Q: The target is an ArnR1-like winged helix-turn-helix domain-containing protein from Methanobrevibacter arboriphilus.

Target sequence: MDIKKDFHNEISFIKAGKYRSLIISDINDKFKTPTEISKSLKIPMRETSRALKELKDHDILEVLDETVKKGRLYKLTPKGFEILKILKNNKYF

Starting nanobody, numbered sequentially along the chain: DVQLQASGGGSVQAGGSLRLSCVASQNILDINYMGWYRQVPGSQRERVALIDISDIRYAGSVEGRFTISRDNAKNSIYLQMNNLKPEDSAVYYCRARLGGYYWGQGTQVTVSS

Structure prediction before any mutation:
Amino acid sequence: MDIKKDFHNEISFIKAGKYRSLIISDINDKFKTPTEISKSLKIPMRETSRALKELKDHDILEVLDETVKKGRLYKLTPKGFEILKILKNNKYF
Amino acid sequence: DVQLQASGGGSVQAGGSLRLSCVASQNILDINYMGWYRQVPGSQRERVALIDISDIRYAGSVEGRFTISRDNAKNSIYLQMNNLKPEDSAVYYCRARLGGYYWGQGTQVTVSS
Repeated sequence: MDIKKDFHNEISFIKAGKYRSLIISDINDKFKTPTEISKSLKIPMRETSRALKELKDHDILEVLDETVKKGRLYKLTPKGFEILKILKNNKYF
Repeated sequence: DVQLQASGGGSVQAGGSLRLSCVASQNILDINYMGWYRQVPGSQRERVALIDISDIRYAGSVEGRFTISRDNAKNSIYLQMNNLKPEDSAVYYCRARLGGYYWGQGTQVTVSS
């Protein structure tokens, strides 16, 4: 029997933001900088940074080097990656 | 808690090689990612290489010369450092992410001209 995790609040949060689902899907299982995300998704840096901060504040992604001001790497947390898999399985994309 | 034990530092001539090892106290398959950082006196720690199950990332200054790898059976990651330069001299730290951030003790690398 598969154990299903319920991330209802996190999924609602992701759906409420314009770019949140796109950003977590673009990161996927990789390390990415805001510039890489902005370029890949063609989203302005300001909006990319705002969404990254919001996702970080909800523990969906994390910053690897918090003391670095430019070129910070982001990665999905284990929680964020599980949410991404749920969103893909439900064809939310 | 994750405990990390780094080793393999030493002194070499420029152009030489060293291999760093870091052993984790927990199964590294449960760790989000691990990596190597380095620090010279008076500077912040800088990222050298990162590894998880799916991806590897290098600092531009070491790409092509350093190789990070993992051995799940030994709960270890490694940093093979080739073609070492004096600017690679630093204390090297292993780092792991599992809930929180955990650092190993540093291992000194000194590269002579």

A: All structures and binding effects here, however plausible, are computed and have not been measured.

Q: What happens on changing the binder's arginine 97 to asparagine, in CDR3?

A: Predicted affinity is about level. Arg97 forms a salt bridge with the target's Glu62, which a short, neutral asparagine cannot do. The variant's placement is uncertain, so it is unclear why this costs nothing. The starting design remains the parent.

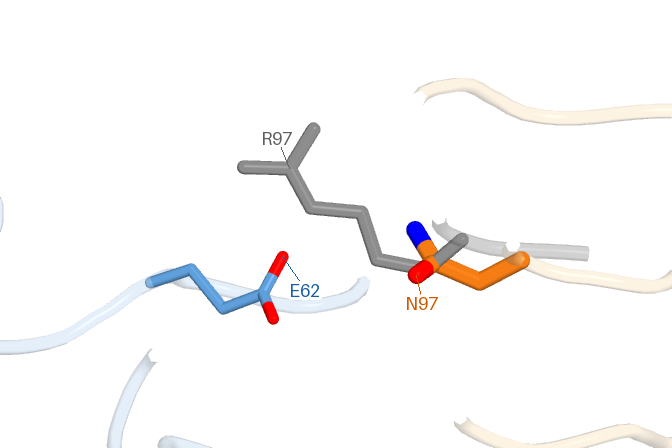
Arginine 97 to asparagine near Glu62, with the old side chain gray, the new one orange and target residues blue. Dashes in these pictures mark polar contacts in a single prediction; only those that persist from model to model count as bonds in the text.

Q: And arginine 57 to aspartate, in CDR2?

A: The variant comes out behind in the prediction and is dropped. Arg57 lies against the target's Phe31 and Leu73, hydrogen-bonds to that phenylalanine's backbone and pairs with Glu36. Aspartate yields no reliable model, but an acid would plausibly be repelled by that glutamate.

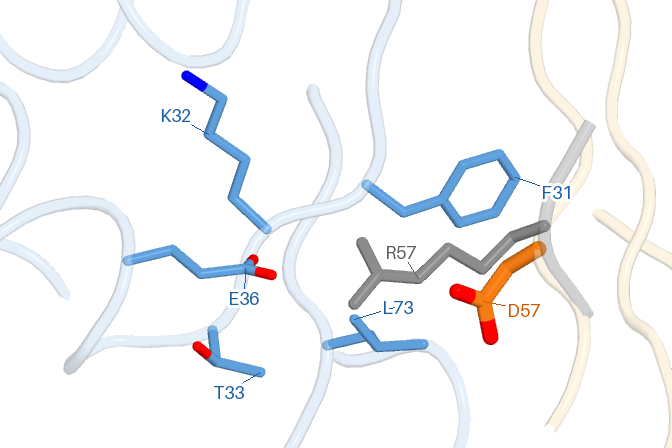
Arginine 57 to aspartate, with the target's Phe31, Glu36 and Leu73.

Q: What about tyrosine 33 to phenylalanine, in CDR1, with arginine 57 to histidine?

A: Predicted binding hardly moves, and the parent stays. The binder shifts: its Phe33 keeps the target's Leu64 but trades Phe31 and Lys75 for Asp65. His57 still touches the target's Phe31 and Leu73, and hydrogen-bonds to Glu36 in place of the salt bridge. The binder's Arg47 loses its pairing with Asp65 while Arg95 gains a bond to the target's Thr67, so gains and losses may cancel.

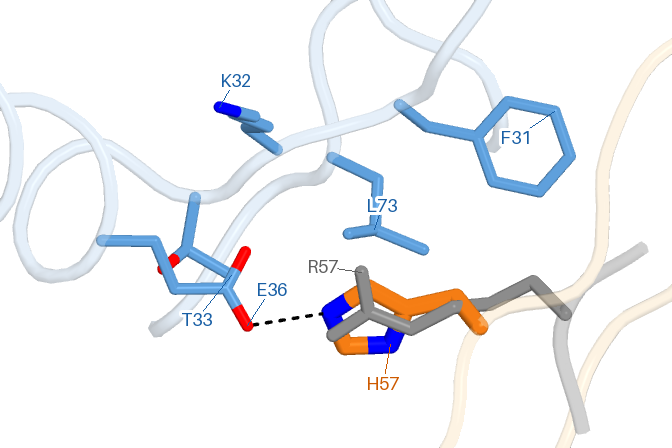
Arginine 57 to histidine, with the target's Phe31, Glu36 and Leu73.

Q: How does asparagine 32 to lysine fare, in CDR1?

A: It is predicted to impair binding and is not kept. Asn32 rests against the target's Pro78. The variant cannot be placed with confidence, though a long, charged side chain may fit poorly there.

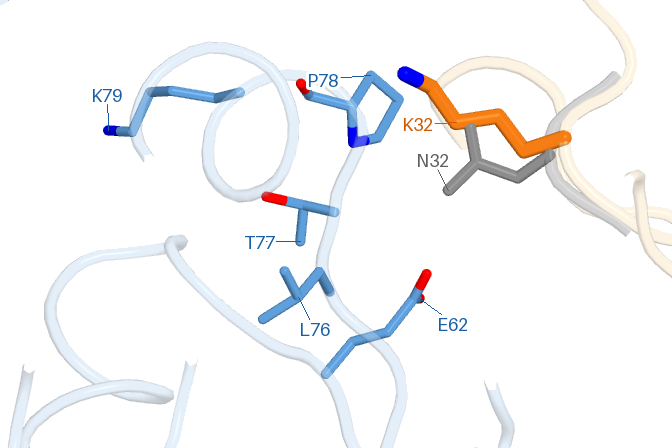
Asparagine 32 to lysine, laid onto the parent's pose, near the target's Glu62, Pro78 and Lys79.

Q: Take isoleucine 53 to arginine, in CDR2, with glycine 99 to asparagine, in CDR3.

A: Predicted affinity rises, and this becomes the parent. Neither position touches the target consistently, before or after. Elsewhere the binder's Arg97 gains contact with the target's Pro78, while Tyr37 lets go of the target's Asp65. These contacts do not explain the gain, and neither substitution can be credited alone.

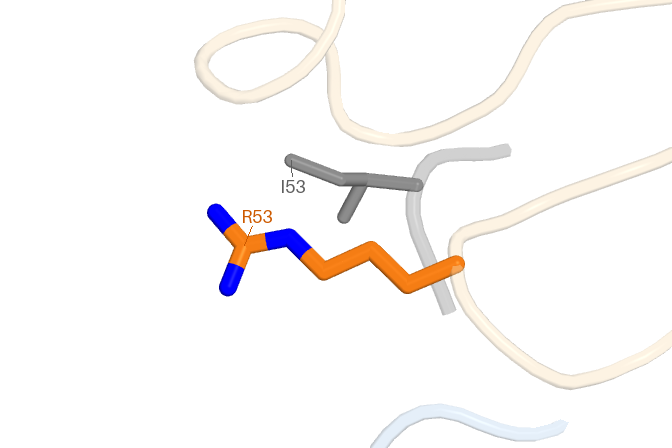
Isoleucine 53 to arginine, with no target residue close enough to draw.

Q: What follows from aspartate 52 to asparagine, in CDR2, with tyrosine 101 to arginine, in CDR3?

A: The pair comes out far ahead in the prediction and is carried forward. Asp52 pairs with the target's Lys75; Asn52 instead hydrogen-bonds to the side chain and backbone of the target's Asp29, still touching Phe31. Arg101 turns the tyrosine's hydrogen bond to the target's Glu62 into a salt bridge. The binder's Tyr37 and Gln44 also reach the target's Leu64 backbone and Thr67, respectively. Both substitutions plausibly suit the nearby acids, one removing negative charge and the other adding positive charge, but their shares are unknown.

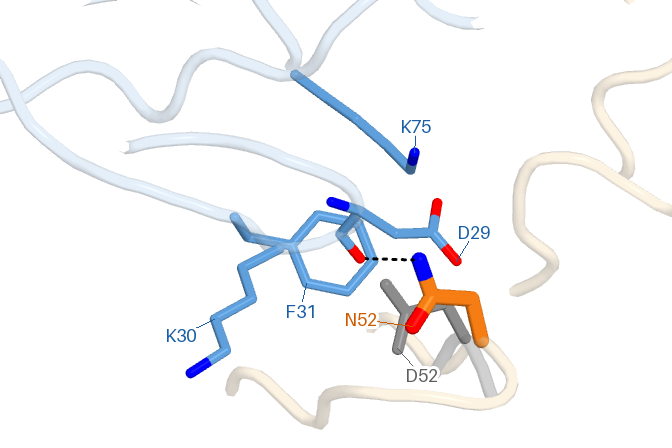
Aspartate 52 to asparagine, with the target's Asp29, Phe31 and Lys75.

Q: And leucine 50 to arginine with aspartate 55 to serine, both in CDR2?

A: Predicted affinity falls sharply, so the parent stands. Leu50 sits against the target's hydrophobic Phe31 and Leu64, while Asp55 touches Lys30 and Phe31 and bonds to the latter's backbone. No dependable arrangement emerges for the variant. Burying a charge at 50 could be costly, as could shortening 55.

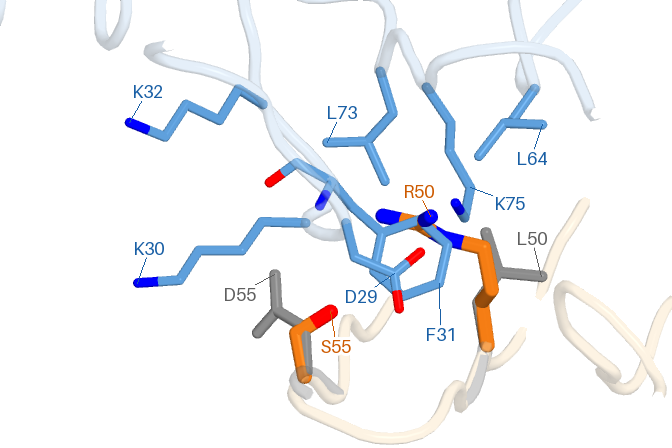
Leucine 50 to arginine and aspartate 55 to serine, laid onto the parent's pose, near the target's Lys30, Phe31 and Leu64.

Q: What does the binder's isoleucine 31 to phenylalanine do, in CDR1?

A: It is predicted to improve binding and joins the parent. Neither side chain makes lasting contact with the target, so the contacts offer no explanation. An effect on the loop's shape is possible.

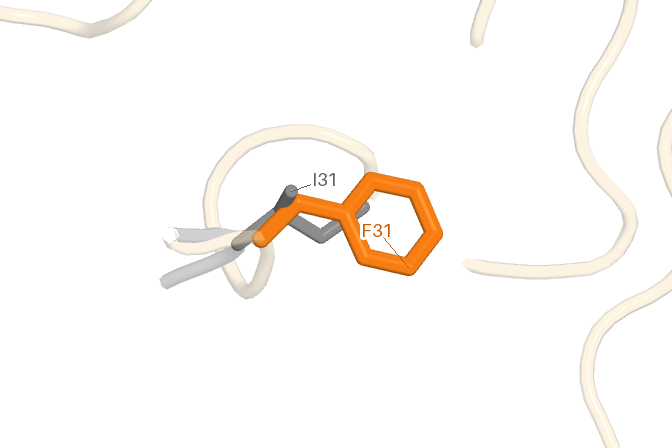
Isoleucine 31 to phenylalanine, with no target residue within drawing range.

Q: How about arginine 97 to lysine with asparagine 99 to tyrosine?

A: This variant lands far behind in the prediction and is discarded. Lys97 keeps the salt bridge to the target's Glu62 but loses Pro78, which Tyr99 now touches along with the target's Met1. The binder's Arg101 loses its own bridge to Glu62, and Tyr37 moves from the target's Leu64 backbone to Asp65. The new aromatic contacts apparently cannot offset this rearrangement, which either substitution might cause.

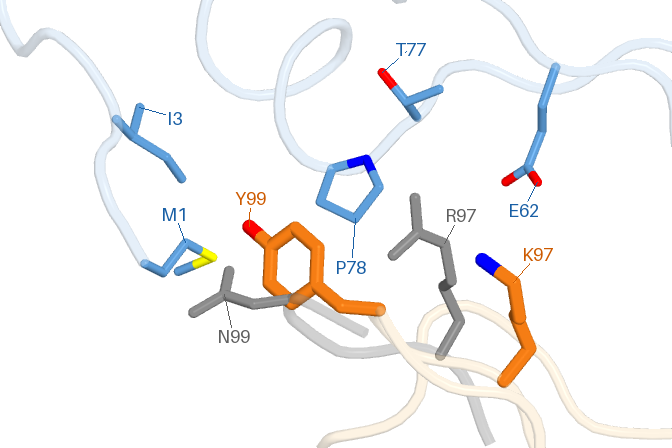
Arginine 97 to lysine and asparagine 99 to tyrosine, with the target's Met1, Glu62 and Pro78.

Q: What about asparagine 52 to serine?

A: Predicted affinity rises, making this the parent. Serine keeps asparagine's hydrogen bonds to the target's Asp29 and its contact with Phe31. The backbones of the binder's Arg53 and Ser54 now bond to Asp29 too, suggesting that the smaller side chain lets the loop close around that acid.

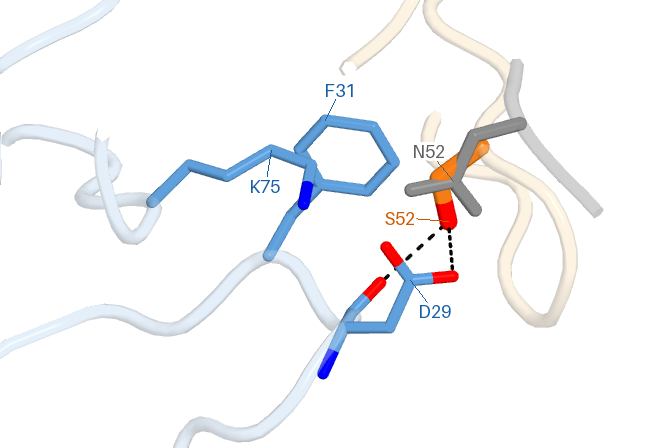
Asparagine 52 to serine, with the target's Asp29, Phe31 and Lys75.

Q: And arginine 97 to proline?

A: It is predicted to impair binding severely and is set aside. Arginine engages the target's Glu62 and Pro78, whereas proline holds on to neither. The binder's Arg101 also loses Glu62, and Gln44 leaves the target's Thr67. Besides removing a charge, proline restricts the backbone and may distort CDR3.

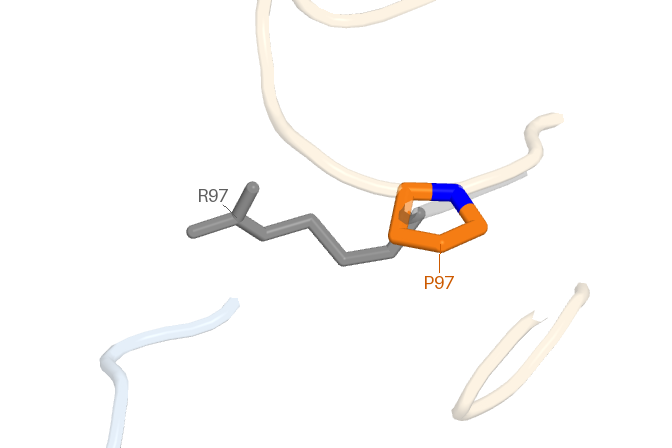
Arginine 97 to proline, with the parent laid onto the variant's pose and no target residue close enough to draw.

Q: What comes of aspartate 55 to leucine with arginine 57 to lysine?

A: Predicted affinity drops steeply, and neither is kept. Both original residues hydrogen-bond to the backbone of the target's Phe31. Leucine's side chain cannot do that, and lysine keeps the charge for the target's Glu36 but lacks arginine's flat, bond-rich tip. The modelled complex is too uncertain to show which matters.

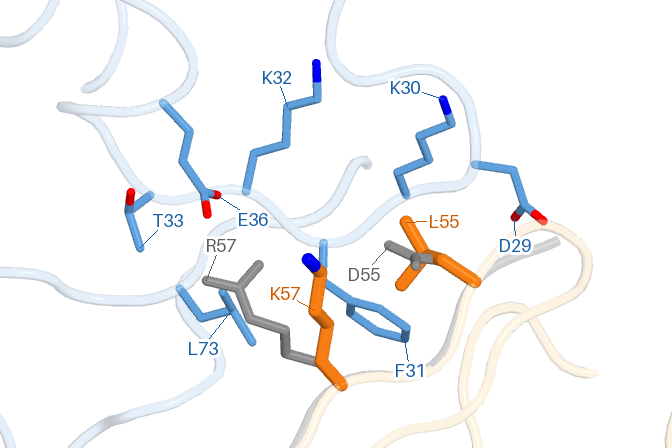
Aspartate 55 to leucine and arginine 57 to lysine, laid onto the parent's pose, near the target's Lys30, Phe31 and Glu36.

Q: How does arginine 97 to asparagine fare on the present parent?

A: Here it comes out behind in the prediction, so arginine stays. Asparagine only grazes the target's Glu62, giving up the salt bridge and the Pro78 contact. The same substitution is neutral in the starting design, where Arg97 does not touch Pro78, so the arginine may matter more in this remodelled interface.

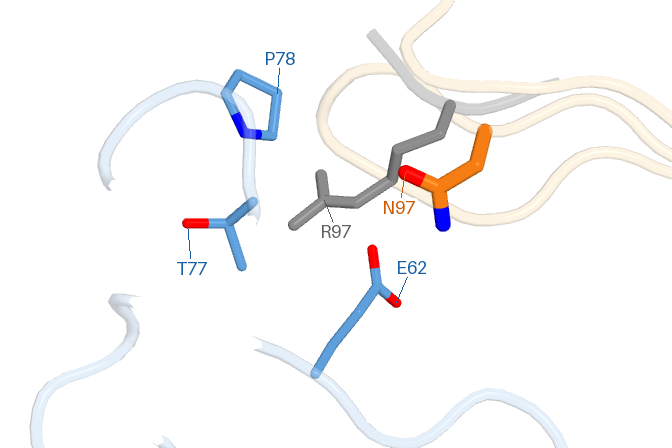
Arginine 97 to asparagine, with the target's Glu62, Thr77 and Pro78.

Q: Consider asparagine 32 to glutamate with leucine 50 to tyrosine.

A: A large fall in affinity is predicted, and the parent is unchanged. With no trustworthy structure, the causes are guesses. Glutamate puts a longer, charged group by the target's Pro78 and near its Glu62, while tyrosine may crowd the space leucine fills against Phe31 and Leu64.

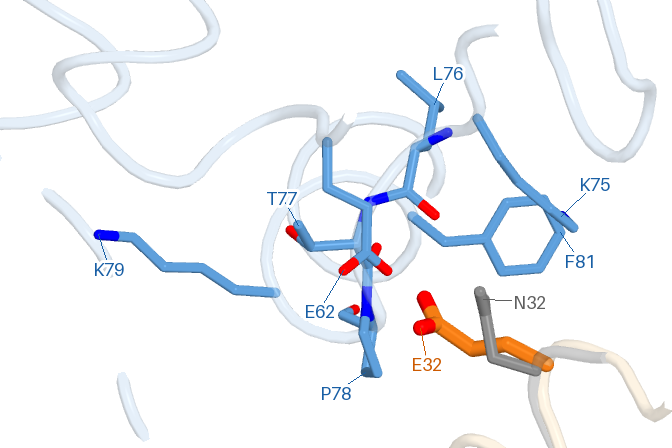
Asparagine 32 to glutamate, laid onto the parent's pose, near the target's Glu62, Lys75 and Pro78.

Q: And asparagine 32 to proline alone?

A: That ends up far behind in the prediction and is dropped. Asparagine's contact with the target's Pro78 gives way to glancing touches on Asp29, Lys75 and Pro78. So modest a change hardly explains the size of the loss; proline may also strain CDR1.

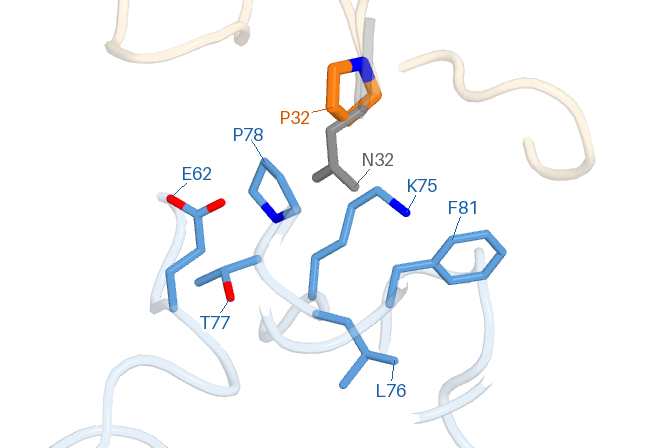
Asparagine 32 to proline, with the target's Lys75, Pro78 and Phe81.

Q: What does aspartate 55 to valine do?

A: Predicted affinity falls, and aspartate is retained. Valine still lies against the target's Lys30 and Phe31, but the hydrogen bond to the Phe31 backbone disappears. This suggests that position 55 needs a suitable polar group as well as surface contact.

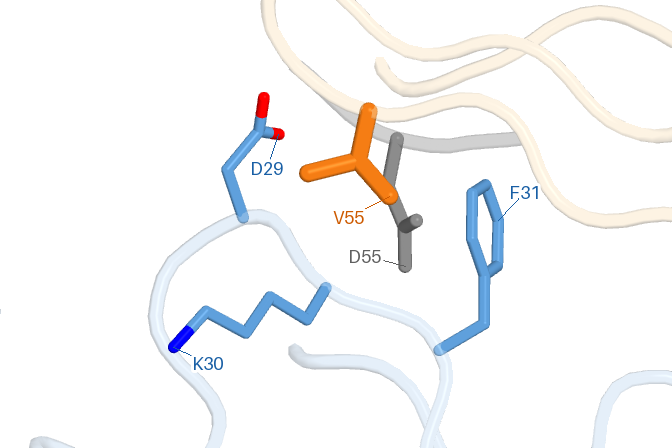
Aspartate 55 to valine, with the target's Asp29, Lys30 and Phe31.

Q: How about serine 52 to aspartate with arginine 53 to glutamate?

A: Together they are predicted to impair binding, and the parent stays. Asp52 regains the salt bridge to the target's Lys75 but loses serine's bonds to Asp29. Arg53, which in this parent also forms a salt bridge with Asp29, gives way to a glutamate with no stable contact, and the binder's Ser54 backbone lets go too. The added acids probably repel Asp29, outweighing the Lys75 pairing.

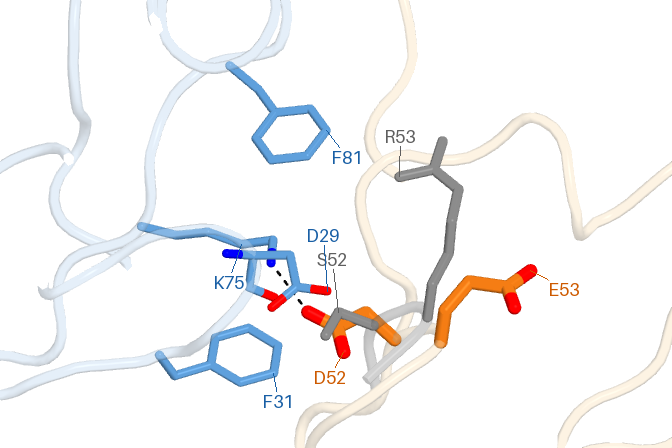
Serine 52 to aspartate and arginine 53 to glutamate, with the target's Asp29, Phe31 and Lys75.

Q: And leucine 50 to methionine with aspartate 55 to tryptophan?

A: The prediction puts this far behind, and it is not adopted. Methionine could plausibly cover the target's Phe31 and Leu64 as leucine does, whereas tryptophan replaces a small hydrogen-bond acceptor with a bulky ring beside Lys30. The binder's position is unresolved, however, and neither substitution can be singled out.

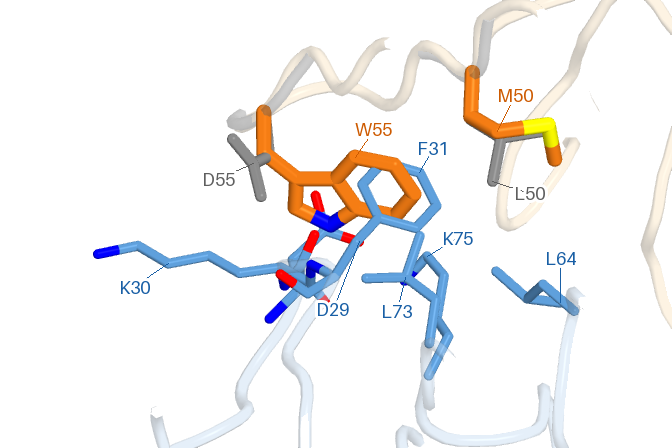
Leucine 50 to methionine and aspartate 55 to tryptophan, laid onto the parent's pose, near the target's Lys30, Phe31 and Leu64.

Q: Which design is best overall?

A: The parent that acquires Ser52 comes out far ahead of the start in the prediction, with a confidently modelled interface. Relative to the start, it carries isoleucine 31 to phenylalanine, aspartate 52 to serine, isoleucine 53 to arginine, glycine 99 to asparagine and tyrosine 101 to arginine.

Its sequence: DVQLQASGGGSVQAGGSLRLSCVASQNILDFNYMGWYRQVPGSQRERVALISRSDIRYAGSVEGRFTISRDNAKNSIYLQMNNLKPEDSAVYYCRARLNGRYWGQGTQVTVSS

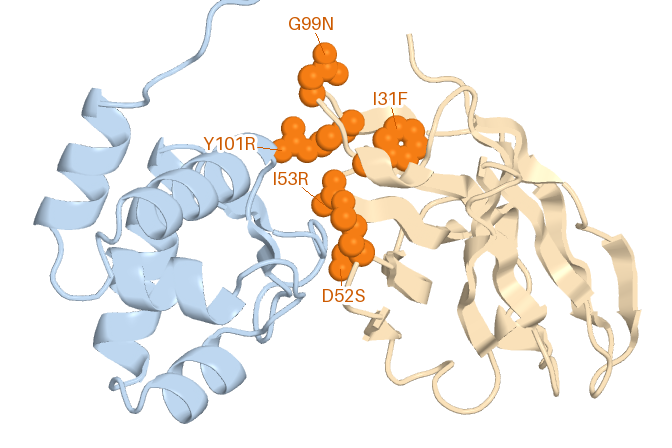
The whole final complex, with the target pale blue, the binder pale orange and side chains that differ from the start as orange spheres.

Q: What does this target want from a binder?

A: The predictions favor hydrophobic cover for the target's Phe31 and Leu64, supplied by the binder's Tyr33 and Leu50, with polar partners for the surrounding acids. The target's Asp29 suits a small, neutral hydrogen-bonding residue at 52, best served by serine among those tried, alongside Arg53 and Ser54. Its Glu62 pairs with the binder's Arg97 and Arg101, its Glu36 with Arg57, and its Asp65 with the framework's Arg47. Aspartate is favored at 55, bonding to the target's Phe31 backbone, and asparagine at 32, against the target's Pro78. The binder's own Phe31 helps without a steady contact.

The predictions disfavor acids facing the target's Asp29 or Glu36, proline at binder positions 32 or 97, charge at 32 and hydrophobic side chains at 55. Every variant replacing Leu50 also falls far behind in the prediction, though always with a second substitution that may be responsible.